The target was a RelE-family toxin from a type II toxin-antitoxin system of Streptomyces. The site lay where its N-terminal strand met neighbouring helices, a mixture of nonpolar and charged side chains. The binder was a nanobody, and both chains are numbered sequentially here.

Target sequence: MPLVLSRAAARALQRLERSDAREHARIREHLAEIEADPTGRHSTALVHLRGRRSRCGAWRLMYDLGDPIRVRTISHRRNAYAQKG

Starting nanobody: EVQLVESGGGLVQAGGFLRLSCELRGSSVDIYGVAWFRQAPGKEREFVAGMLISAYYAEFVKGRFTISRDNAKSTVYLQMSSLKPEDTAIYFCARGRDYDYPYRDGAPGYWGRGTQVTVSS

The two are predicted to dock like this:
Amino acid sequence: MPLVLSRAAARALQRLERSDAREHARIREHLAEIEADPTGRHSTALVHLRGRRSRCGAWRLMYDLGDPIRVRTISHRRNAYAQKG
Amino acid sequence: EVQLVESGGGLVQAGGFLRLSCELRGSSVDIYGVAWFRQAPGKEREFVAGMLISAYYAEFVKGRFTISRDNAKSTVYLQMSSLKPEDTAIYFCARGRDYDYPYRDGAPGYWGRGTQVTVSS
């Protein structure tokens, strides 16, 4: 089941690629894990119907189940309170 | 402005090989889904292969084609092998919009003009 990125998630991934190539690679590998097993142990259900949250190190990935799987945000835990989009 | 430019098509004998290229100008290739479609004369455009995180292939491709990308060149490739006359078509690349990627018929996106592939028997 393919995975797509929101504009916000895509921008976060672009910035990470430029600033920290190793962490960028880890996040892309984790996106592949979400794509392969979107409700696995890495994933926590949110209150909202199809909302899921997954963590990769200090990064939080928010996504919605569906066809395709839609990644809403990719954010650093320190910045989670300030970023809602 | 986003522009997609396909190249690498041509005439090849059955059983042969081709590598198609799709250069994305004004866009990255690793953040948005990119897909290959084809259209034979008198037929509707059909999905061939696509990728964003993982590669996806139409059932008829099974093992014969490989999609890949080169982020530094903003280019997506379709490596075609074991070509058959029924693979004769114009091949188009397409990029998804912010929340979608063109892996289904009729999905909106950005399209190239296409490159002709002709497979002779």

All structures, and every gain, loss or lack of change, were estimated by computation rather than measured.

In the starting model, I31 of the binder's CDR1 rested against target Q14. In CDR2, L52 and I53 covered a nonpolar patch including target L3, L5 and L31, while S54 and Y56 hydrogen-bonded to target E35. In CDR3, D98 and R104 formed salt bridges with target R7 and D67, respectively.

The first variant combined binder mutations L52→V and S54→D, and the modelled interface deteriorated. No reliable pose emerged. Valine may have fallen short of target L3 and L5, while aspartate would have put a negative charge where serine had bonded to the acidic target E35.

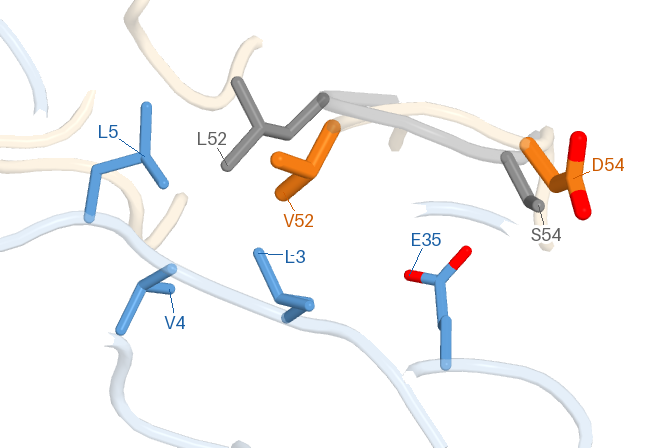
L52→V and S54→D overlaid on the earlier pose, with old side chains gray, new ones orange, and target L3, V4, L5 and E35 blue. Here and below, any dashes link polar atoms that lie close in one sampled model; only those that persist from model to model count as bonds in the text.

I31→Y with Y99→S was also expected to hurt. The binder's placement became uncertain. Tyrosine may have been too bulky beside target Q14, and serine may have surrendered the faint contact between binder Y99 and target L5.

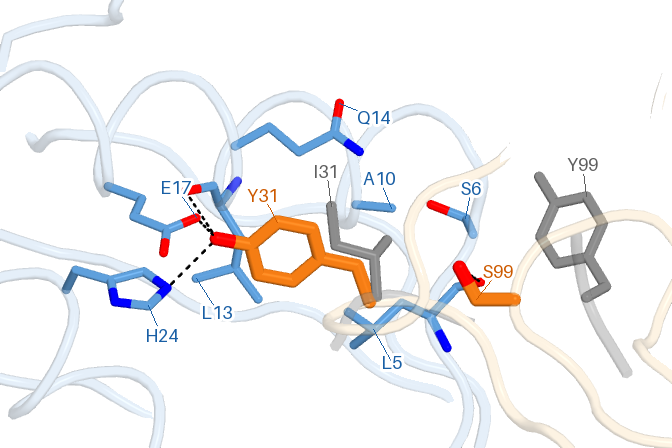
I31→Y and Y99→S near target L5, A10, L13 and Q14.

With Y99→L and R104→P, the modelled interface deteriorated sharply. There was no dependable pose to inspect, but proline could not have kept arginine's salt bridge to target D67, and its rigid backbone may have reshaped CDR3.

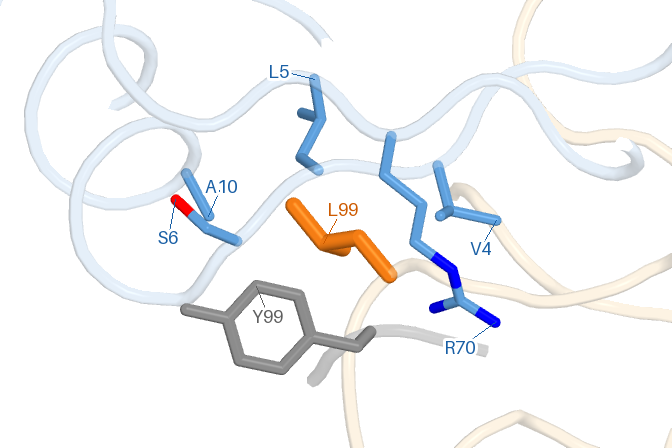
Y99→L overlaid on the earlier pose, near target L5, S6 and R70.

L52→D and Y99→D were expected to hurt badly. The variant found no settled position. Both original residues had lain near target L5, so a plausible cost was stripping water from carboxylates against a nonpolar surface.

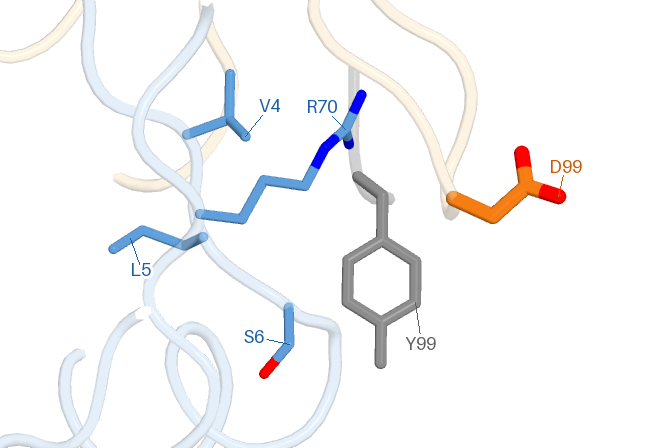
Y99→D on the earlier pose, beside target V4, L5, S6 and R70.

Pairing L52→T with Y103→K improved the modelled interface. Threonine exchanged leucine's contacts for hydrogen bonds to target E35 and the L3 backbone. Lysine gave up tyrosine's contact with target P2 and P68 and bonded to the D67 backbone. The pose shifted, bringing binder Y99 against target L5 and R70 while binder I31 left target Q14. Neither mutation could be credited alone, and both were carried forward.

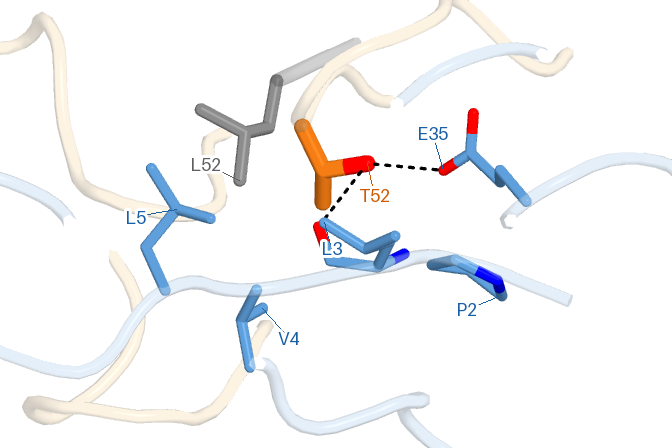
L52→T beside target L3, L5 and E35.

On this new background, D100→E and Y101→I made the modelled interface deteriorate greatly. Binder D100 had formed a salt bridge with target R70, and Y101 had lain against target P2, D67 and P68. Isoleucine could not supply tyrosine's hydrogen bond to D67, although without a trustworthy pose the cause remained open.

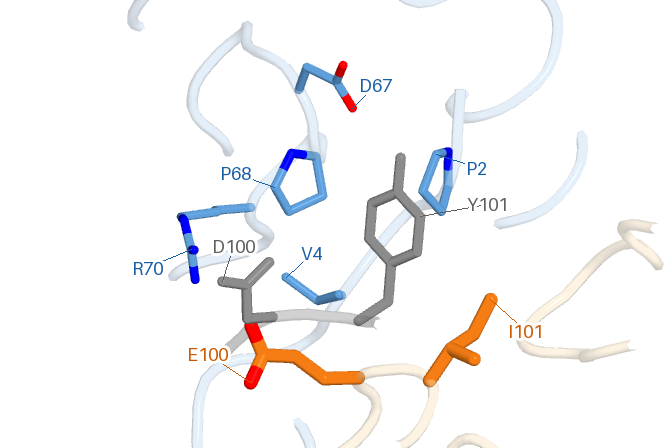
D100→E and Y101→I near target P2, D67, P68 and R70.

Y99→D together with Y101→R was expected to hurt severely. The binder could not be placed with confidence. Its Y99 had spanned target L5, S6, R70 and V71, and exchanging both engaged rings for charged groups probably sacrificed much of CDR3's packing.

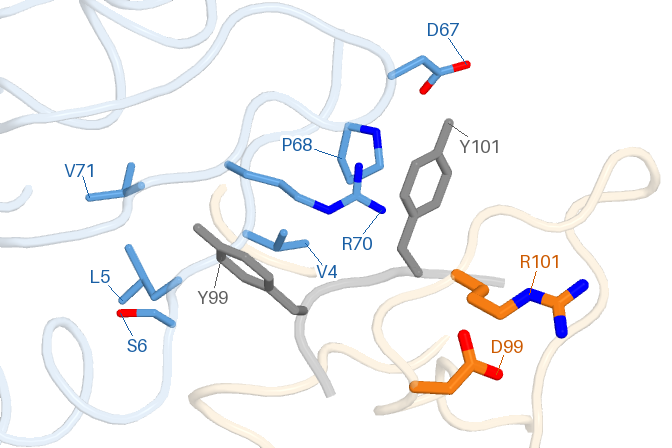
Y99→D and Y101→R on the earlier pose, near target L5, D67 and R70.

After T52→W and Y99→D, the modelled interface deteriorated. Tryptophan reached target P2 but lost threonine's hydrogen bonds. Aspartate gained a salt bridge to target R70, yet binder D100 lost its own, and binder K103 left target D67. The new ion pair apparently did not repay these losses and that of the tyrosine's packing.

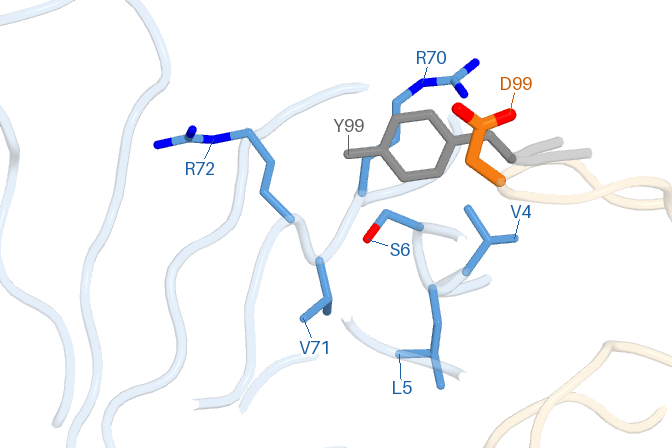
Y99→D among target L5, S6, R70 and V71.

T52→L and S54→M improved the modelled interface greatly. Methionine gave up serine's side-chain hydrogen bond to target E35 but kept the backbone bond, and it lay along target A32, E35 and A36. Small alanines leave a shallow nonpolar surface on a helix, which plausibly suited this long, flexible side chain. The restored leucine traded threonine's bonds for a backbone hydrogen bond to target R28. As the pose shifted, binder D30 engaged target E17, H24 and R28, while CDR3 lost its salt bridge to target R7 and Y99's hold on target R70. This became the best design so far, differing from the start only by S54→M and Y103→K.

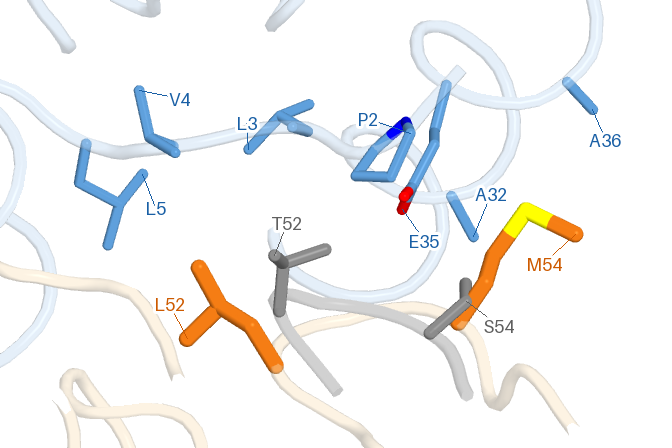
T52→L and S54→M with target L3, L5, A32, E35 and A36.

Against that design, D30→Q with L52→S was expected to hurt considerably. No clear pose was obtained. Neutral glutamine would have eased aspartate's repulsion from target E17 but forfeited its salt bridge to target R28, perhaps a poor trade, though the loss of leucine could also have mattered.

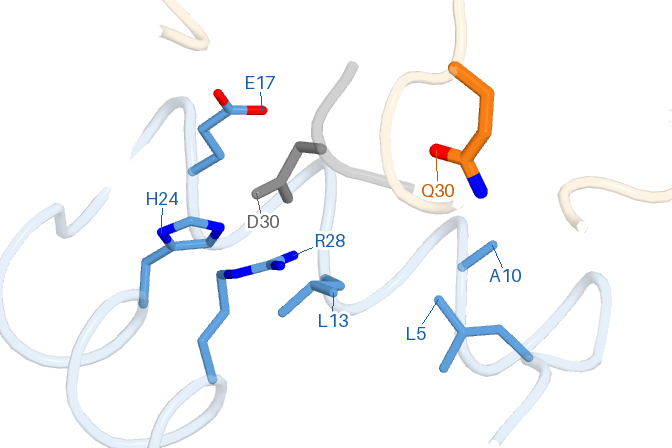
D30→Q on the earlier pose, near target E17, H24 and R28.

M54→S and P108→Y caused a steep deterioration of the modelled interface. The binding geometry was left unresolved. Binder P108 had made no lasting target contact, so suspicion fell on the loss of methionine's packing along the helix, although replacing proline might have altered the loop.

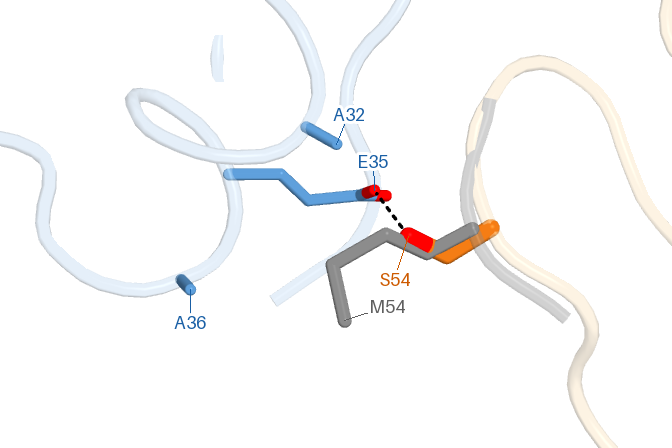
M54→S facing target A32, E35 and A36.

The pair Y99→F and D100→E was expected to hurt substantially. Phenylalanine stayed against target L5, S6 and R7, left A10 and made a backbone bond to R70. Glutamate left target V4 for a salt bridge to that same arginine. Meanwhile binder D30 lost contacts with target E17, H24 and R28, suggesting that even conservative changes in CDR3 could unsettle CDR1.

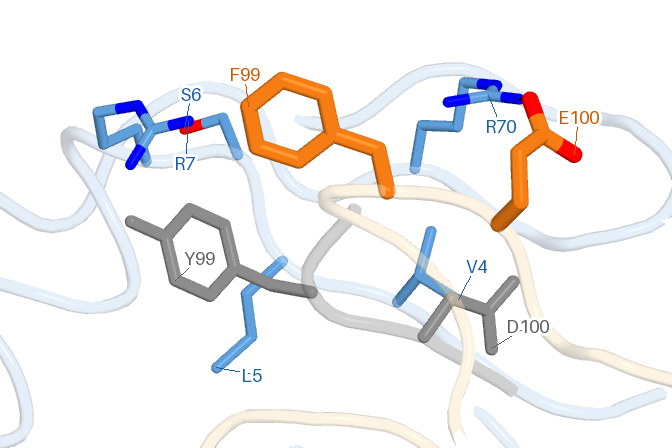
Y99→F and D100→E near target V4, L5 and R70, with the old binder overlaid on the new pose.

Under S28→F and Y56→F, the modelled interface deteriorated markedly. No convincing arrangement was found. Phenylalanine at binder position 56 lacked the hydroxyl that had bonded to target E35, and the other new ring added bulk where binder S28 had only grazed target Q14. Either could have contributed.

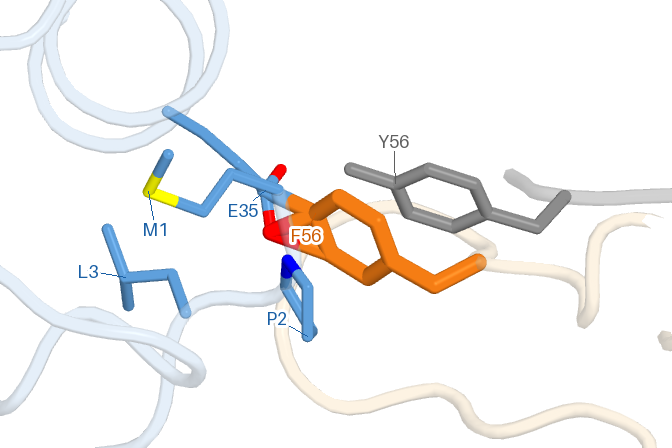
Y56→F beside target M1, P2, L3 and E35.

L52→A with M54→S was expected to hurt a great deal. Alanine only brushed target L3, and serine hydrogen-bonded to target E35 without covering the flanking alanines. Binder D98 regained its salt bridge to target R7, but binder D30 lost contacts with target E17, H24 and R28. The smaller side chains seemed unable to maintain the fit against the helices.

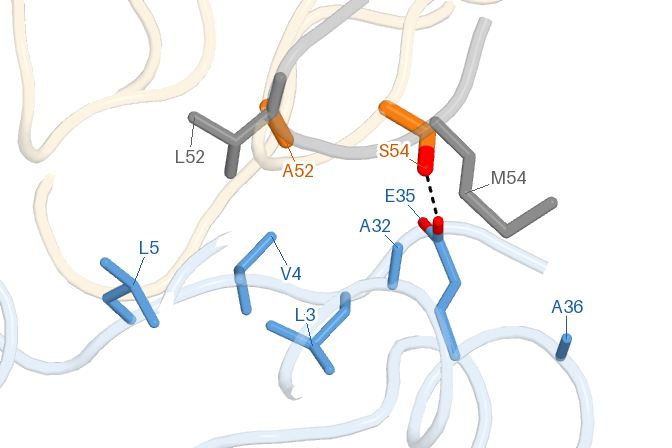
L52→A and M54→S near target L3, A32, E35 and A36.

When L52→S accompanied M54→S, the modelled interface again deteriorated heavily. Both serines bonded to target E35, and binder S52 also reached the target L3 backbone, as threonine once had. Methionine's packing and the same contacts of binder D30 were lost, and the added hydrogen bonds appeared to be an inadequate substitute.

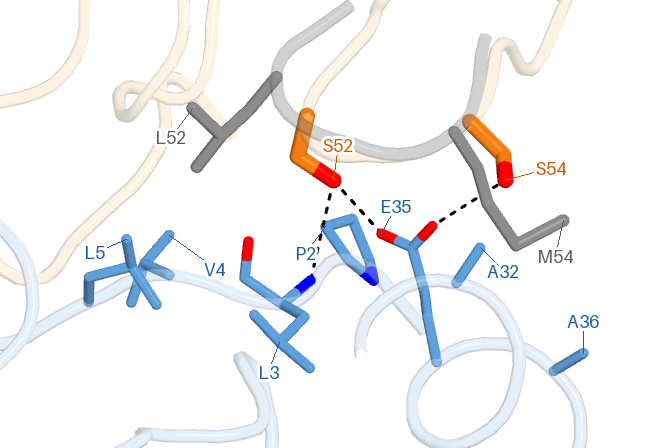
L52→S and M54→S with target L3, A32, E35 and A36.

I31→L plus Y56→V was expected to hurt greatly. The prediction gave no firm placement. Binder I31 had nestled among target L5, A10, L13 and Q14, where leucine's different branching may have fitted poorly. Valine had neither tyrosine's reach toward target P2 nor its hydroxyl for E35.

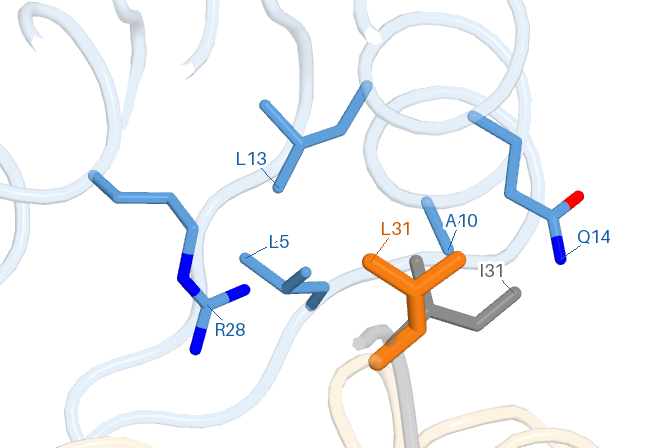
I31→L among target L5, A10, L13 and Q14.

With D100→R and Y101→I, the modelled interface improved. Arginine kept the contact with target V4 despite lying near the like-charged target R70. Isoleucine lightly touched target P2, replacing a tyrosine that no longer had a steady partner, which may explain why Y101→I was tolerated here. Elsewhere, binder L52, I53 and Y56 gained packing against target L3 (I53), L5 (L52) and M1 (Y56). The mutated residues' own contacts did not explain the gain, so it may have been indirect. Both mutations were kept.

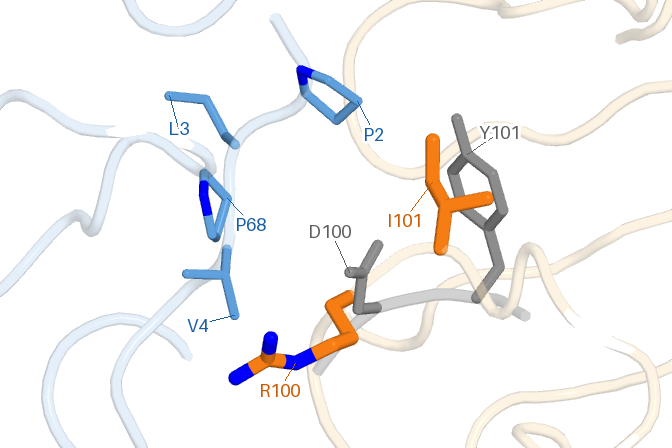
D100→R and Y101→I near target P2, L3, V4 and P68.

Introduced into this best design so far, D30→R and M54→W were expected to hurt severely. The pose became indeterminate. Arginine would have turned an attraction to target R28 into repulsion, and a rigid indole may not have followed the helix as methionine had.

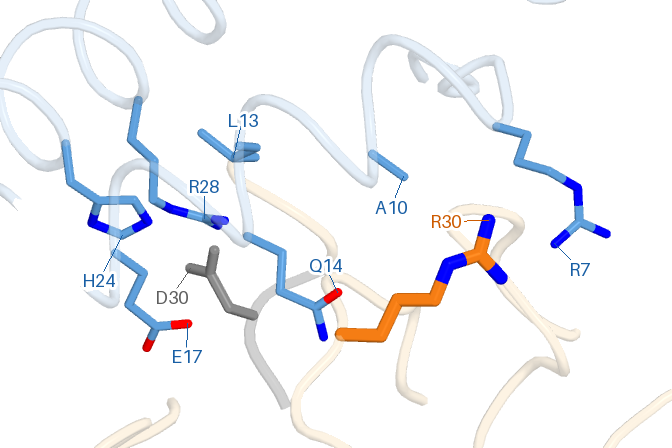
D30→R on the earlier pose, near target E17, H24 and R28.

I53→W and Y99→F brought a large deterioration of the modelled interface. No credible pose resulted. Tryptophan may have overfilled isoleucine's space among target L3, L31 and A32. However, Y99→F had appeared in another much poorer variant, so the missing hydroxyl could not be dismissed.

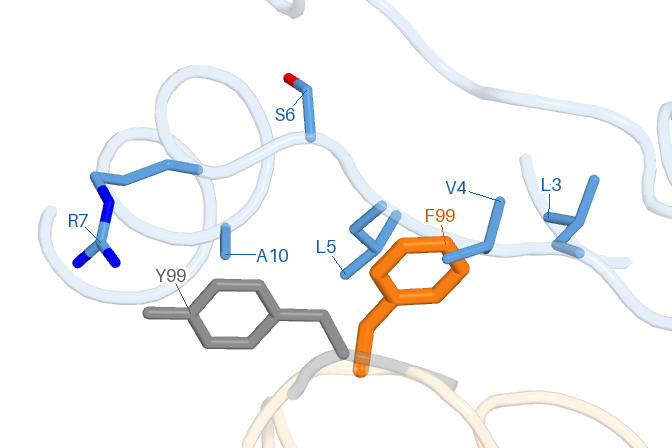
Y99→F on the earlier pose, beside target L5, R7 and A10.

The best design overall carried S54→M, D100→R, Y101→I and Y103→K. Its modelled interface was confidently placed and much improved over the start.

Final nanobody: EVQLVESGGGLVQAGGFLRLSCELRGSSVDIYGVAWFRQAPGKEREFVAGMLIMAYYAEFVKGRFTISRDNAKSTVYLQMSSLKPEDTAIYFCARGRDYRIPKRDGAPGYWGRGTQVTVSS

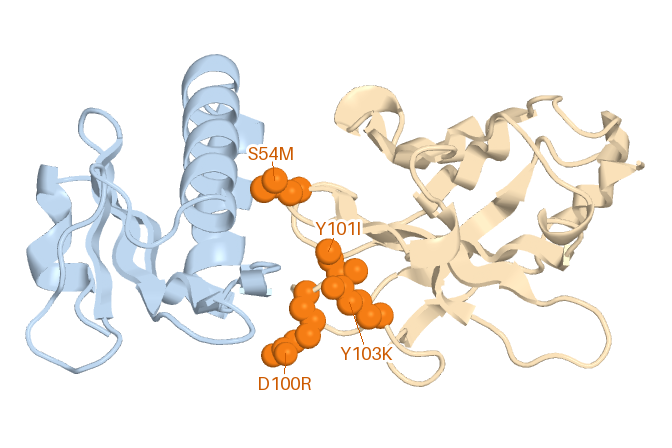
The final complex, with the target pale blue, the binder pale orange and side chains differing from the start as orange spheres.

The predictions favored a binder that engaged the target's helices and N-terminal strand together, although paired mutations left each single-position preference an inference. In CDR1, they favored aspartate at 30 for target H24 and R28, and isoleucine at 31 against target A10, L13 and Q14. In CDR2, they favored aliphatic residues at 52 and 53 over the target's leucines, a flexible methionine at 54 along target A32, E35 and A36, and tyrosine at 56, offering a ring to the target's N terminus and a hydroxyl to E35. In CDR3, tyrosine at 99 paired its backbone with target L5 and lay against L5, R7 and A10, while position 100 accepted arginine against target V4.

The predictions generally disfavored variants that shrank binder positions 52 and 54 together, put large rings at 31, 52, 53 or 54, removed the charge at 30, or replaced the tyrosines at 56 and 99. New salt bridges to target R7 or R70 were not enough when packing elsewhere was lost.